The target is a resolvase protein from Bacillota, or possibly one domain of it: MSSVKFGYMRVSTFDQNLDRQEQQLKEVGCEQIFYEKITGTKRDRPELNRMLEFLRPGDTVIVTDLTRLSCSTKDLLEITELIATKGAHLQSLKES

The starting binder is a nanobody (VHH): EVQLVESGGGLVQAGGSLRLSCVASGIDISTSAMAWYRQPPGNERDWVATILRGTTRYADSVKGRFTVSRDNAKNTLYLQMNSLEPEDTATYYCWDNRNFIWGQGTLVTVSS

Here is the predicted structure of the unmutated complex.
Amino acid sequence: MSSVKFGYMRVSTFDQNLDRQEQQLKEVGCEQIFYEKITGTKRDRPELNRMLEFLRPGDTVIVTDLTRLSCSTKDLLEITELIATKGAHLQSLKES
Amino acid sequence: EVQLVESGGGLVQAGGSLRLSCVASGIDISTSAMAWYRQPPGNERDWVATILRGTTRYADSVKGRFTVSRDNAKNTLYLQMNSLEPEDTATYYCWDNRNFIWGQGTLVTVSS
């Protein structure tokens, strides 16, 4: 079966660039896009966790920039390691 | 045009069963991550189930009672709901994670 490119977006009530993030992720070929609404709780990311449950070896997770995954260096490293453990790849459009 | 239309909701007694349908038109859902969400009265929309590449995943609260499936020939997503409880009362929404489209919802009411 073919690998899947998963897009992940994180948005707040103040962020009016949702369509831009979505467009960027679609342009690089993301086939499924999961997004999180920021509600003030920094550790509650049910959509990220759900996306990670579907990862298979060879899949790719794409974000527009790494801050969409986490603002914490420790948390970002943990998420990156989990993605790698599942045999998947992480790509950031800004930091590539 | 492009839309997802849910049906099959209604009033059912606790312990009963319903099957929800979500018919897609204007798009092909066969390769999408398709999901069911539900919004209990006065609450946020909660995830129920997802199907992608033949793999299914369920919220803990419905695991073992609900089954998500899809019929690609009919371009239709299903949710079989068994052993319904009053806590399952909600408006149920179909979601296409590839095309970013919600359905309009179908109300399920489970009476005690």
């Amino acid at each position: 079966m073919s690998s899947v490119k998963f897009g992940y977006m994180r948005v707040s009530t103040f962020d009016q660039n949702l369509d831009r993030q979505e467009q960027q992720l679609k342009e690089v070929g993301c086939e499924q896009i999961f997004y999180e609404k920021i509600t003030g709780t920094k550790r509650d990311r049910p959509e990220l966790n759900r996306m990670l449950e579907f990862l298979r070896p060879g899949d790719t997770v794409i974000v527009t920039d790494l801050t969409r995954l986490s603002c914490s260096t420790k948390d970002l490293l943990e998420i990156t390691e989990l993605i790698a453990t599942k045999g998947a790849h992480l790509q950031s459009l800004k930091e590539s | 045009e492009v839309q997802l239309v849910e049906s099959g909701g209604g009033l059912v007694q606790a312990g009963g069963s319903l099957r929800l349908s979500c018919v897609a038109s204007g798009i092909d859902i066969s390769t999408s991550a398709m999901a069911w969400y539900r919004q209990p009265p006065g609450n946020e929309r909660d995830w129920v189930a997802t199907i992608l590449r033949g793999t299914t995943r369920y919220a803990d609260s419905v695991k073992g009672r609900f089954t998500v499936s899809r019929d690609n020939a009919k371009n239709t997503l299903y949710l079989q709901m068994n052993s319904l409880e009053p806590e399952d009362t909600a408006t149920y929404y179909c979601w296409d994670n590839r095309n970013f489209i919600w359905g309009q919802g179908t109300l399920v009411t489970v009476s005690s």

Residues are numbered sequentially along each chain, not by an antibody scheme. The site spans target strand residues V4, F6 and Q32 to Y35, helix residues E22, E47, R50, E53 and F54, and loop residues S2, S3, E31, R56 and D59. The binder's CDR2 sits around target F54, its CDR1 meets target Q32, and its CDR3 runs along target E31 to Y35.

All structures and changes in binding described here come from computer prediction, not from laboratory measurement. Each step makes one or more swaps in the binder and is compared with the parent sequence, the best design up to that point.

## Step 1: positions 52 and 100

Swapping L to I at position 52 and F to T at position 100 makes the binder far less likely to bind, by the model. In the parent, binder L52 in CDR2 rests against target F6, Q32 and F54, while binder F100 in CDR3 covers target M9, E22, I33 and Y35. The variant cannot be placed reliably, so its contacts are unknown. Isoleucine branches closer to the backbone than leucine, and threonine is much smaller than phenylalanine. Either could spoil the fit, and neither swap is kept.

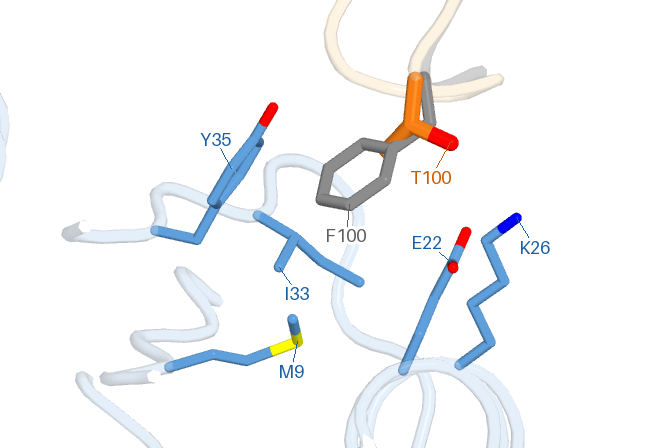
F to T at position 100, overlaid on the parent's pose near target M9, E22, K26, I33 and Y35, with the old side chain gray, the new one orange and target residues blue. The close-ups each come from a single predicted structure, whose polar contacts are dashed; the description keeps to bonds found in a majority of the models.

## Step 2: position 53

With R to T at position 53, the model finds binding less likely. Binder R53 in CDR2 forms a salt bridge with target D59, hydrogen bonds to the backbone of target S2 and F54, and lies against target V4 and the like-charged R56. The variant has no dependable pose. Threonine is short and neutral, so it probably cannot replace these polar links. The parent sequence stands.

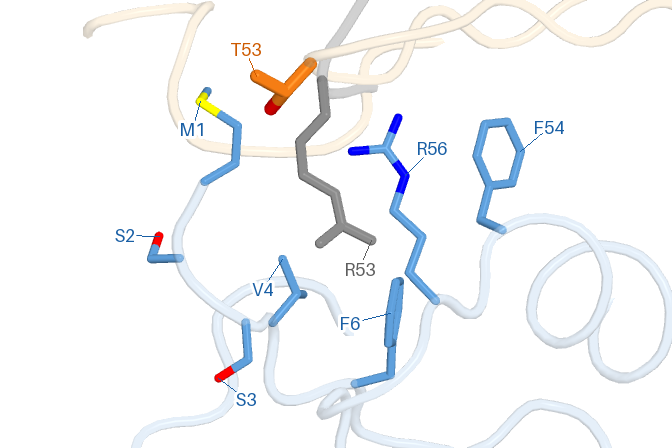
R to T at position 53, overlaid on the parent's pose near target M1, S2, S3, V4, F6, F54 and R56.

## Step 3: position 57

Changing R to L at position 57 raises the predicted likelihood of binding. The arginine, in CDR2, touches only target F54, whereas leucine lies against target R50, E53 and F54. It plausibly suits the aromatic ring and the nonpolar stems of the charged residues on this helix, and it removes a positive charge near target R50. The gain comes even though binder W95 loses contact with target Y35, and binder N97 with target F34. This variant becomes the parent sequence.

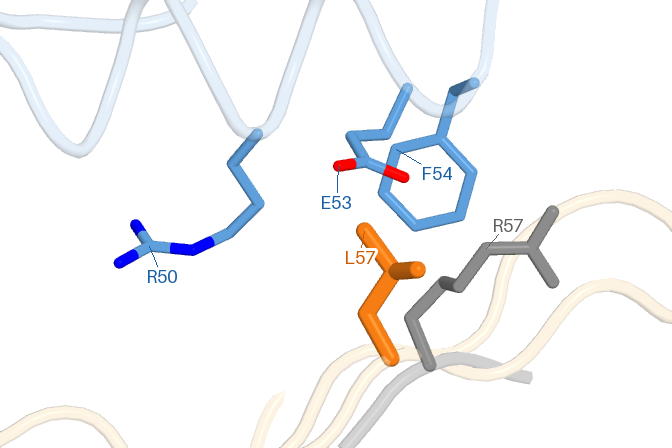
R to L at position 57, with target R50, E53 and F54.

## Step 4: position 97

The swap of N to M at position 97 leaves the binder less likely to bind, by the model. Binder N97 in CDR3 hydrogen bonds to the backbone of target I33. Methionine reaches that backbone only through its own main chain and leans on target F34, while binder A33 gains contact with target Q32. The added packing apparently does not make up for the loss of a polar side chain at the edge of the strand. N97 stays.

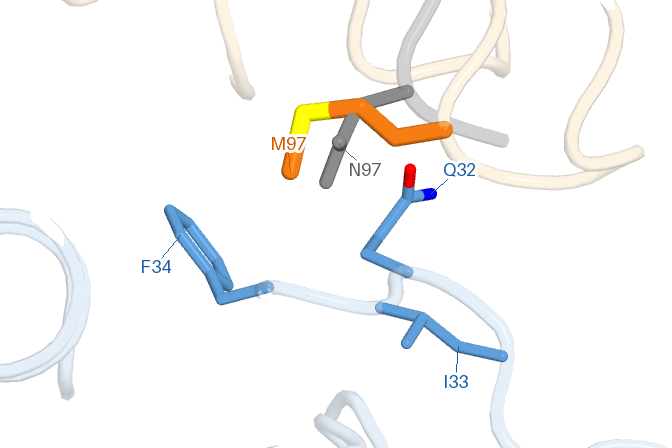
N to M at position 97, with target Q32, I33 and F34.

## Step 5: positions 98 and 100

Together, R to Q at position 98 and F to R at position 100 give a design that the model rates far more likely to bind. Both the old and new residues at 98 only graze target E31 and Q32. Binder F100 touches target I33 and Y35 in the parent, and R100 keeps just the contact with Y35. Elsewhere, binder N97 gains a hydrogen bond to target Q32, and framework residue Y37 of the binder loses one to target E47. These modest shifts do not explain so large a gain, and this step alone cannot divide the credit. Both swaps enter the parent sequence.

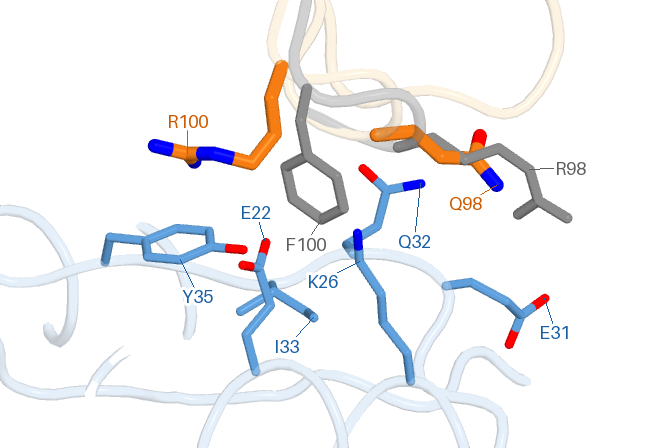
F to R at position 100 and R to Q at position 98, with target E22, K26, E31, Q32, I33 and Y35.

## Step 6: positions 32 and 98

Pairing S to H at position 32 with Q to L at position 98 leaves predicted binding about level. In CDR1, histidine skims target Q32 just as serine does. Binder L98 engages more than glutamine, resting on target E31, Q32 and I33 and making a main-chain hydrogen bond to target Y35, and binder Y37 regains its bond to target E47. However, binder N97 loses its hydrogen bonds to target Q32 and I33, and binder T55 loses its bond to target R56. The gains and losses may cancel. The parent sequence is unchanged.

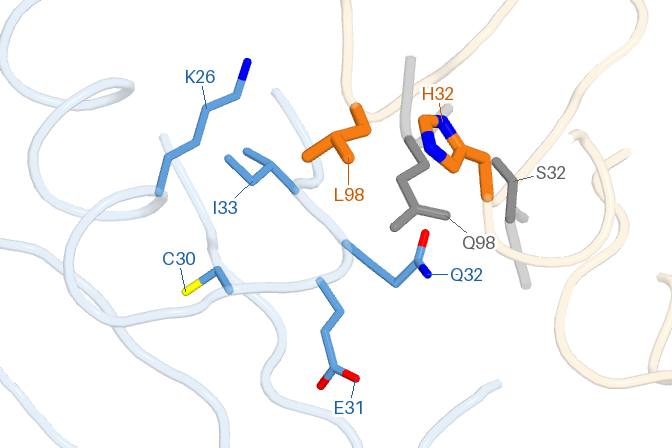
Q to L at position 98 and S to H at position 32, with target K26, C30, E31, Q32 and I33.

## Step 7: positions 98 and 100

After Q to R at position 98 and R to L at position 100, the binder is about as likely to bind as its parent, by the model. Binder R98 settles against target E31, and L100 trades target Y35 for E22, K26 and I33. Binder A33, Y37 and W95 pick up contacts with target Q32, E47 and Y35 respectively, while binder N97 loses its bond to target Q32.

The variant is not adopted, but it differs from the step 3 design only in having leucine instead of phenylalanine at 100. This suggests that the gain in step 5 owes more to removing phenylalanine than to adding a positive charge there.

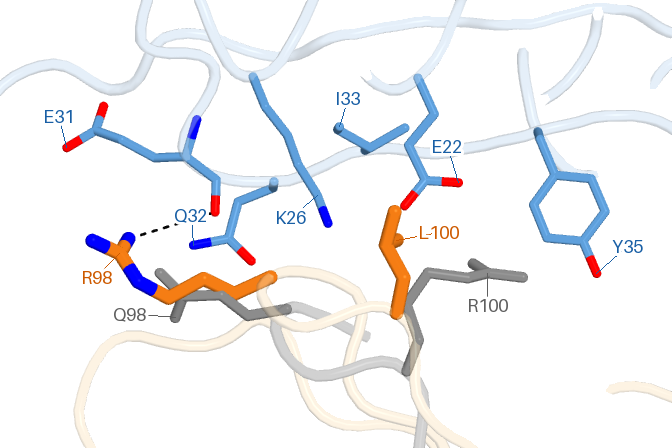
R to L at position 100 and Q to R at position 98, with target E22, K26, E31, Q32, I33 and Y35.

## Step 8: position 57

Replacing L with F at position 57 lowers the modelled likelihood of binding. Phenylalanine meets the same target residues as leucine, R50, E53 and F54, so the contacts do not account for the drop. A larger, flat ring may fit this helix surface less well. L57 remains.

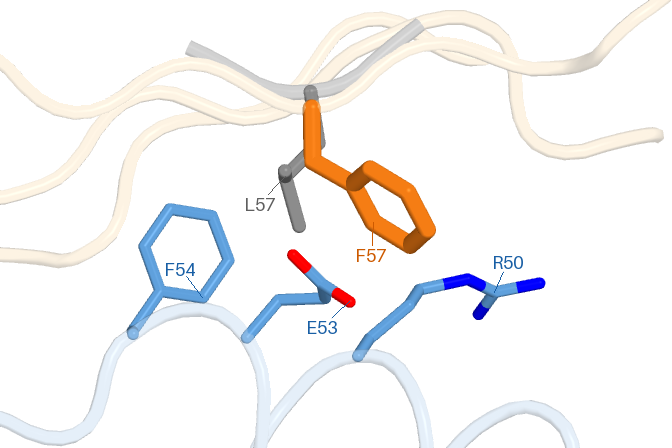
L to F at position 57, with target R50, E53 and F54.

## Step 9: position 52

The model judges binding far less likely after L to K at position 52. In the parent, binder L52 sits against the rings of target F6 and F54, and the lysine variant yields no trustworthy pose. A charged amine is probably costly to bury in this nonpolar patch. The swap is discarded.

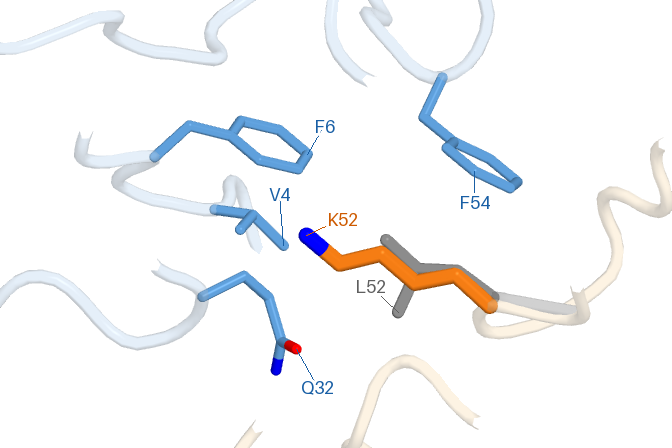
L to K at position 52, overlaid on the parent's pose near target V4, F6, Q32 and F54.

## Step 10: position 57

A swap of L to T at position 57 makes predicted binding less likely. Threonine still touches target E53 and F54 but no longer reaches R50. With arginine and phenylalanine also behind leucine, the position seems to prefer a nonpolar side chain of medium size. The parent keeps L57.

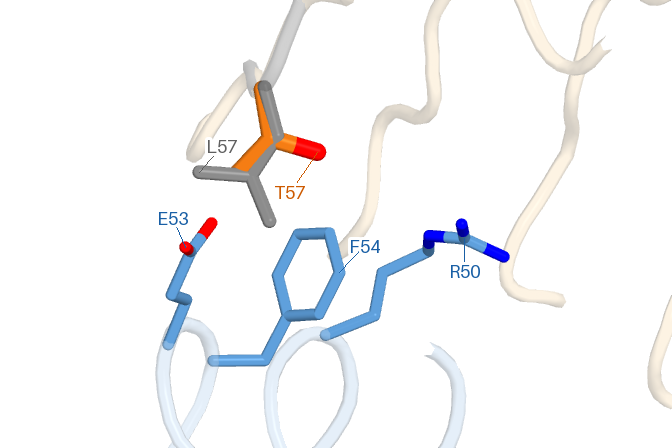
L to T at position 57, with target R50, E53 and F54.

## Step 11: position 33

With A to V at position 33, the design is less likely to bind, by the model. Binder A33 in CDR1 makes a main-chain hydrogen bond to target Q32. Valine presses against target Q32 and F34, but that bond is lost. The extra bulk may hold the loop too far from its partner, and alanine is retained.

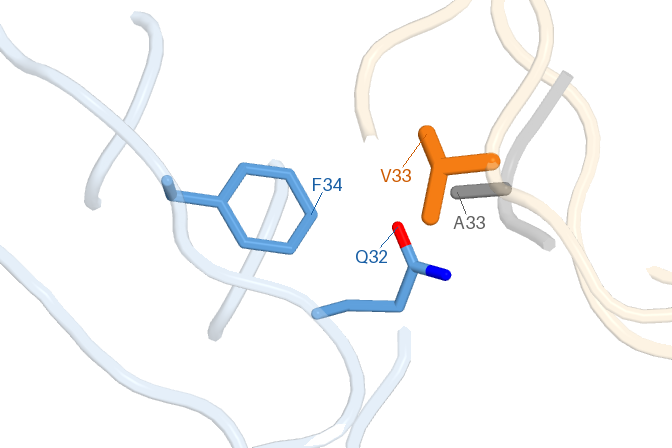
A to V at position 33, with target Q32 and F34.

## Step 12: position 98

Changing Q to K at position 98 makes no clear difference to predicted binding. Lysine, like glutamine, only brushes target E31 and Q32, and it forms no salt bridge with E31. The position appears peripheral and tolerant. Q98 stays in the parent sequence.

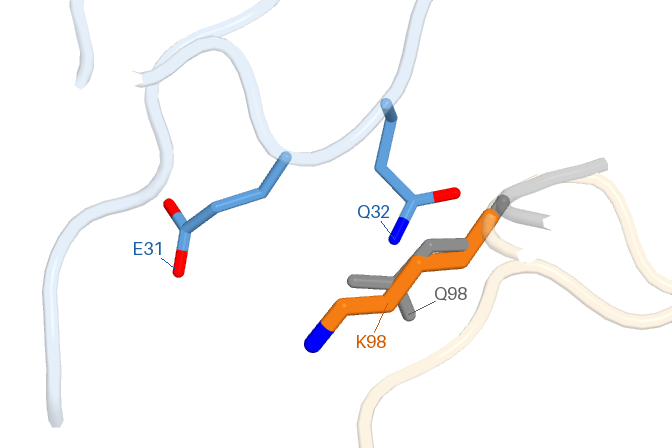
Q to K at position 98, with target E31 and Q32.

## Step 13: position 53

Binding becomes far less likely, by the model, with R to L at position 53. In this parent, binder R53 pairs with target D59, hydrogen bonds to the backbone of target F54, and rests on target V4 and R56, with a main-chain bond to the latter. The variant cannot be positioned with confidence. Leucine could offer nonpolar contact, but it presumably forfeits the salt bridge and any side-chain hydrogen bonding. It is not carried forward.

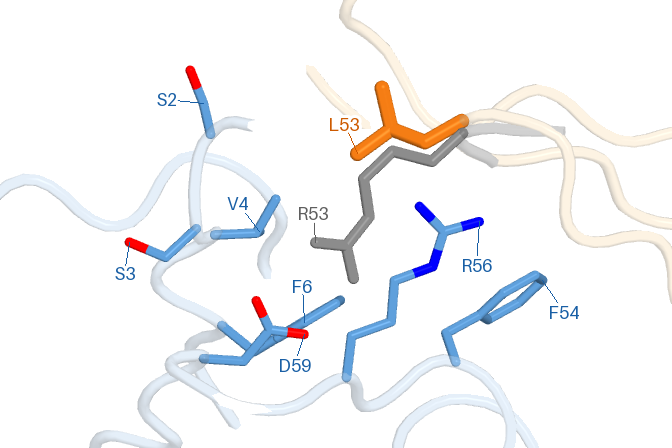
R to L at position 53, overlaid on the parent's pose near target S2, S3, V4, F6, F54, R56 and D59.

## Step 14: position 53

The swap of R to P at position 53 sharply reduces the predicted likelihood of binding. No reliable pose emerges. Proline has no charge to offer target D59 and little reach toward target V4 or F54, and its ring may also distort CDR2. The parent sequence holds.

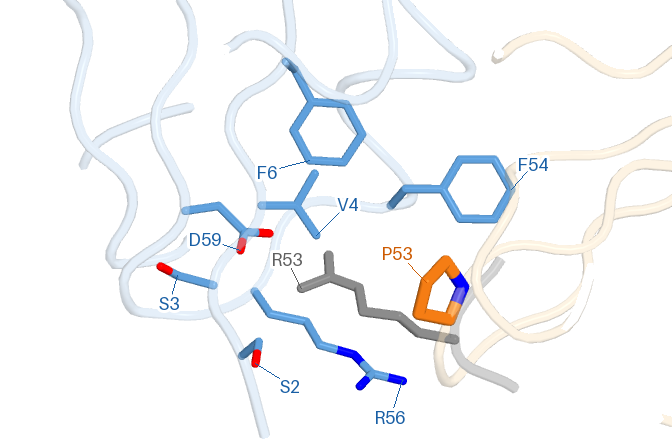
R to P at position 53, overlaid on the parent's pose near target S2, S3, V4, F6, F54, R56 and D59.

## Step 15: positions 32 and 100

Combining S to K at position 32 with R to P at position 100 makes the binder far less likely to bind, by the model. Binder K32, like serine, has only glancing contact with target Q32. Binder P100 retains little of arginine's contact with target Y35, and binder N97 loses its hydrogen bond to target Q32. That bond also disappears in steps 6 and 7 with no net cost, so it is unlikely to be the whole cause. Proline may constrain CDR3, but the lysine cannot be ruled out. Both swaps are dropped.

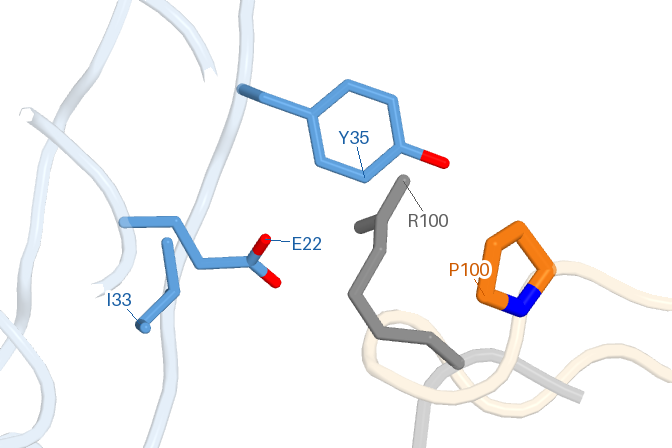
R to P at position 100, with target E22, I33 and Y35.

## Step 16: positions 53 and 57

For R to L at position 53 together with L to I at position 57, the model finds binding far less likely. Without a dependable pose, it is unknown whether isoleucine keeps leucine's contacts with target R50, E53 and F54. The swap at 53 causes a large drop by itself in step 13, so this result says little about position 57. Neither swap is kept.

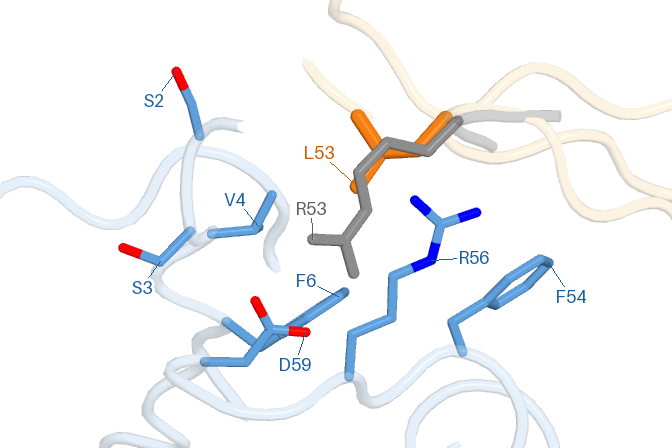
R to L at position 53, overlaid on the parent's pose near target S2, S3, V4, F6, F54, R56 and D59.

## Step 17: positions 53 and 97

Swapping R to N at position 53 and N to K at position 97 brings a large fall in the predicted likelihood of binding. The variant has no credible pose. Asparagine at 53 is polar but too short and neutral to be expected to replace the salt bridge with target D59. Lysine at 97 removes the amide of a residue that hydrogen bonds to target Q32 and the backbone of I33. Either loss could contribute, and the parent sequence stays.

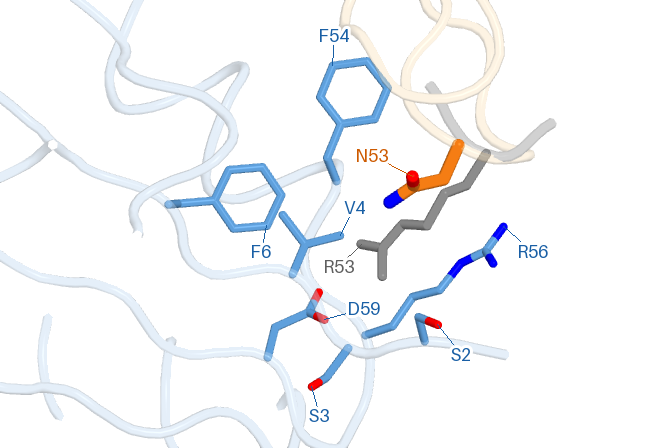
R to N at position 53, overlaid on the parent's pose near target S2, S3, V4, F6, F54, R56 and D59.

## The final design

The best design overall is the one from step 5: EVQLVESGGGLVQAGGSLRLSCVASGIDISTSAMAWYRQPPGNERDWVATILRGTTLYADSVKGRFTVSRDNAKNTLYLQMNSLEPEDTATYYCWDNQNRIWGQGTLVTVSS

It carries R to L at position 57, R to Q at position 98 and F to R at position 100. By the model, it is far more likely to bind than the starting nanobody, and its interface is predicted with confidence.

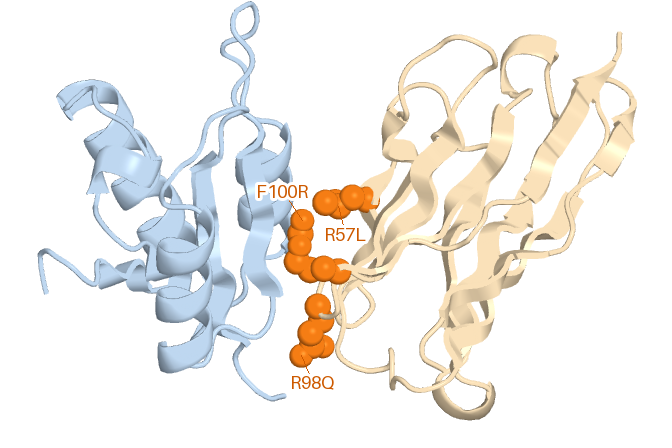
The whole final complex, with the target pale blue, the binder pale orange and the side chains that differ from the start as orange spheres.

## What the target wants

The predictions favor an interface built around target F54, which binder T50, L52, T55 and L57 surround, with framework residue W47 against target R50 alongside. Binder position 52 suits a nonpolar residue against target F6 and F54, and lysine there is strongly disfavored. At 57, leucine is preferred to arginine, phenylalanine and threonine. Position 53 calls for arginine, probably for the length and charge that reach target D59, as every variant that replaces it loses a reliable pose.

Along the target strand from Q32 to Y35, the predictions favor hydrogen bonds over added bulk. These come from the main chain of binder T31 and a small A33, and from asparagine at 97. Valine at 33 and methionine at 97 are best avoided despite their extra contacts. Position 98 tolerates glutamine or lysine. At 100, designs with arginine or leucine fare better than those with phenylalanine, while threonine and proline remain suspect, having appeared only in disfavored double swaps.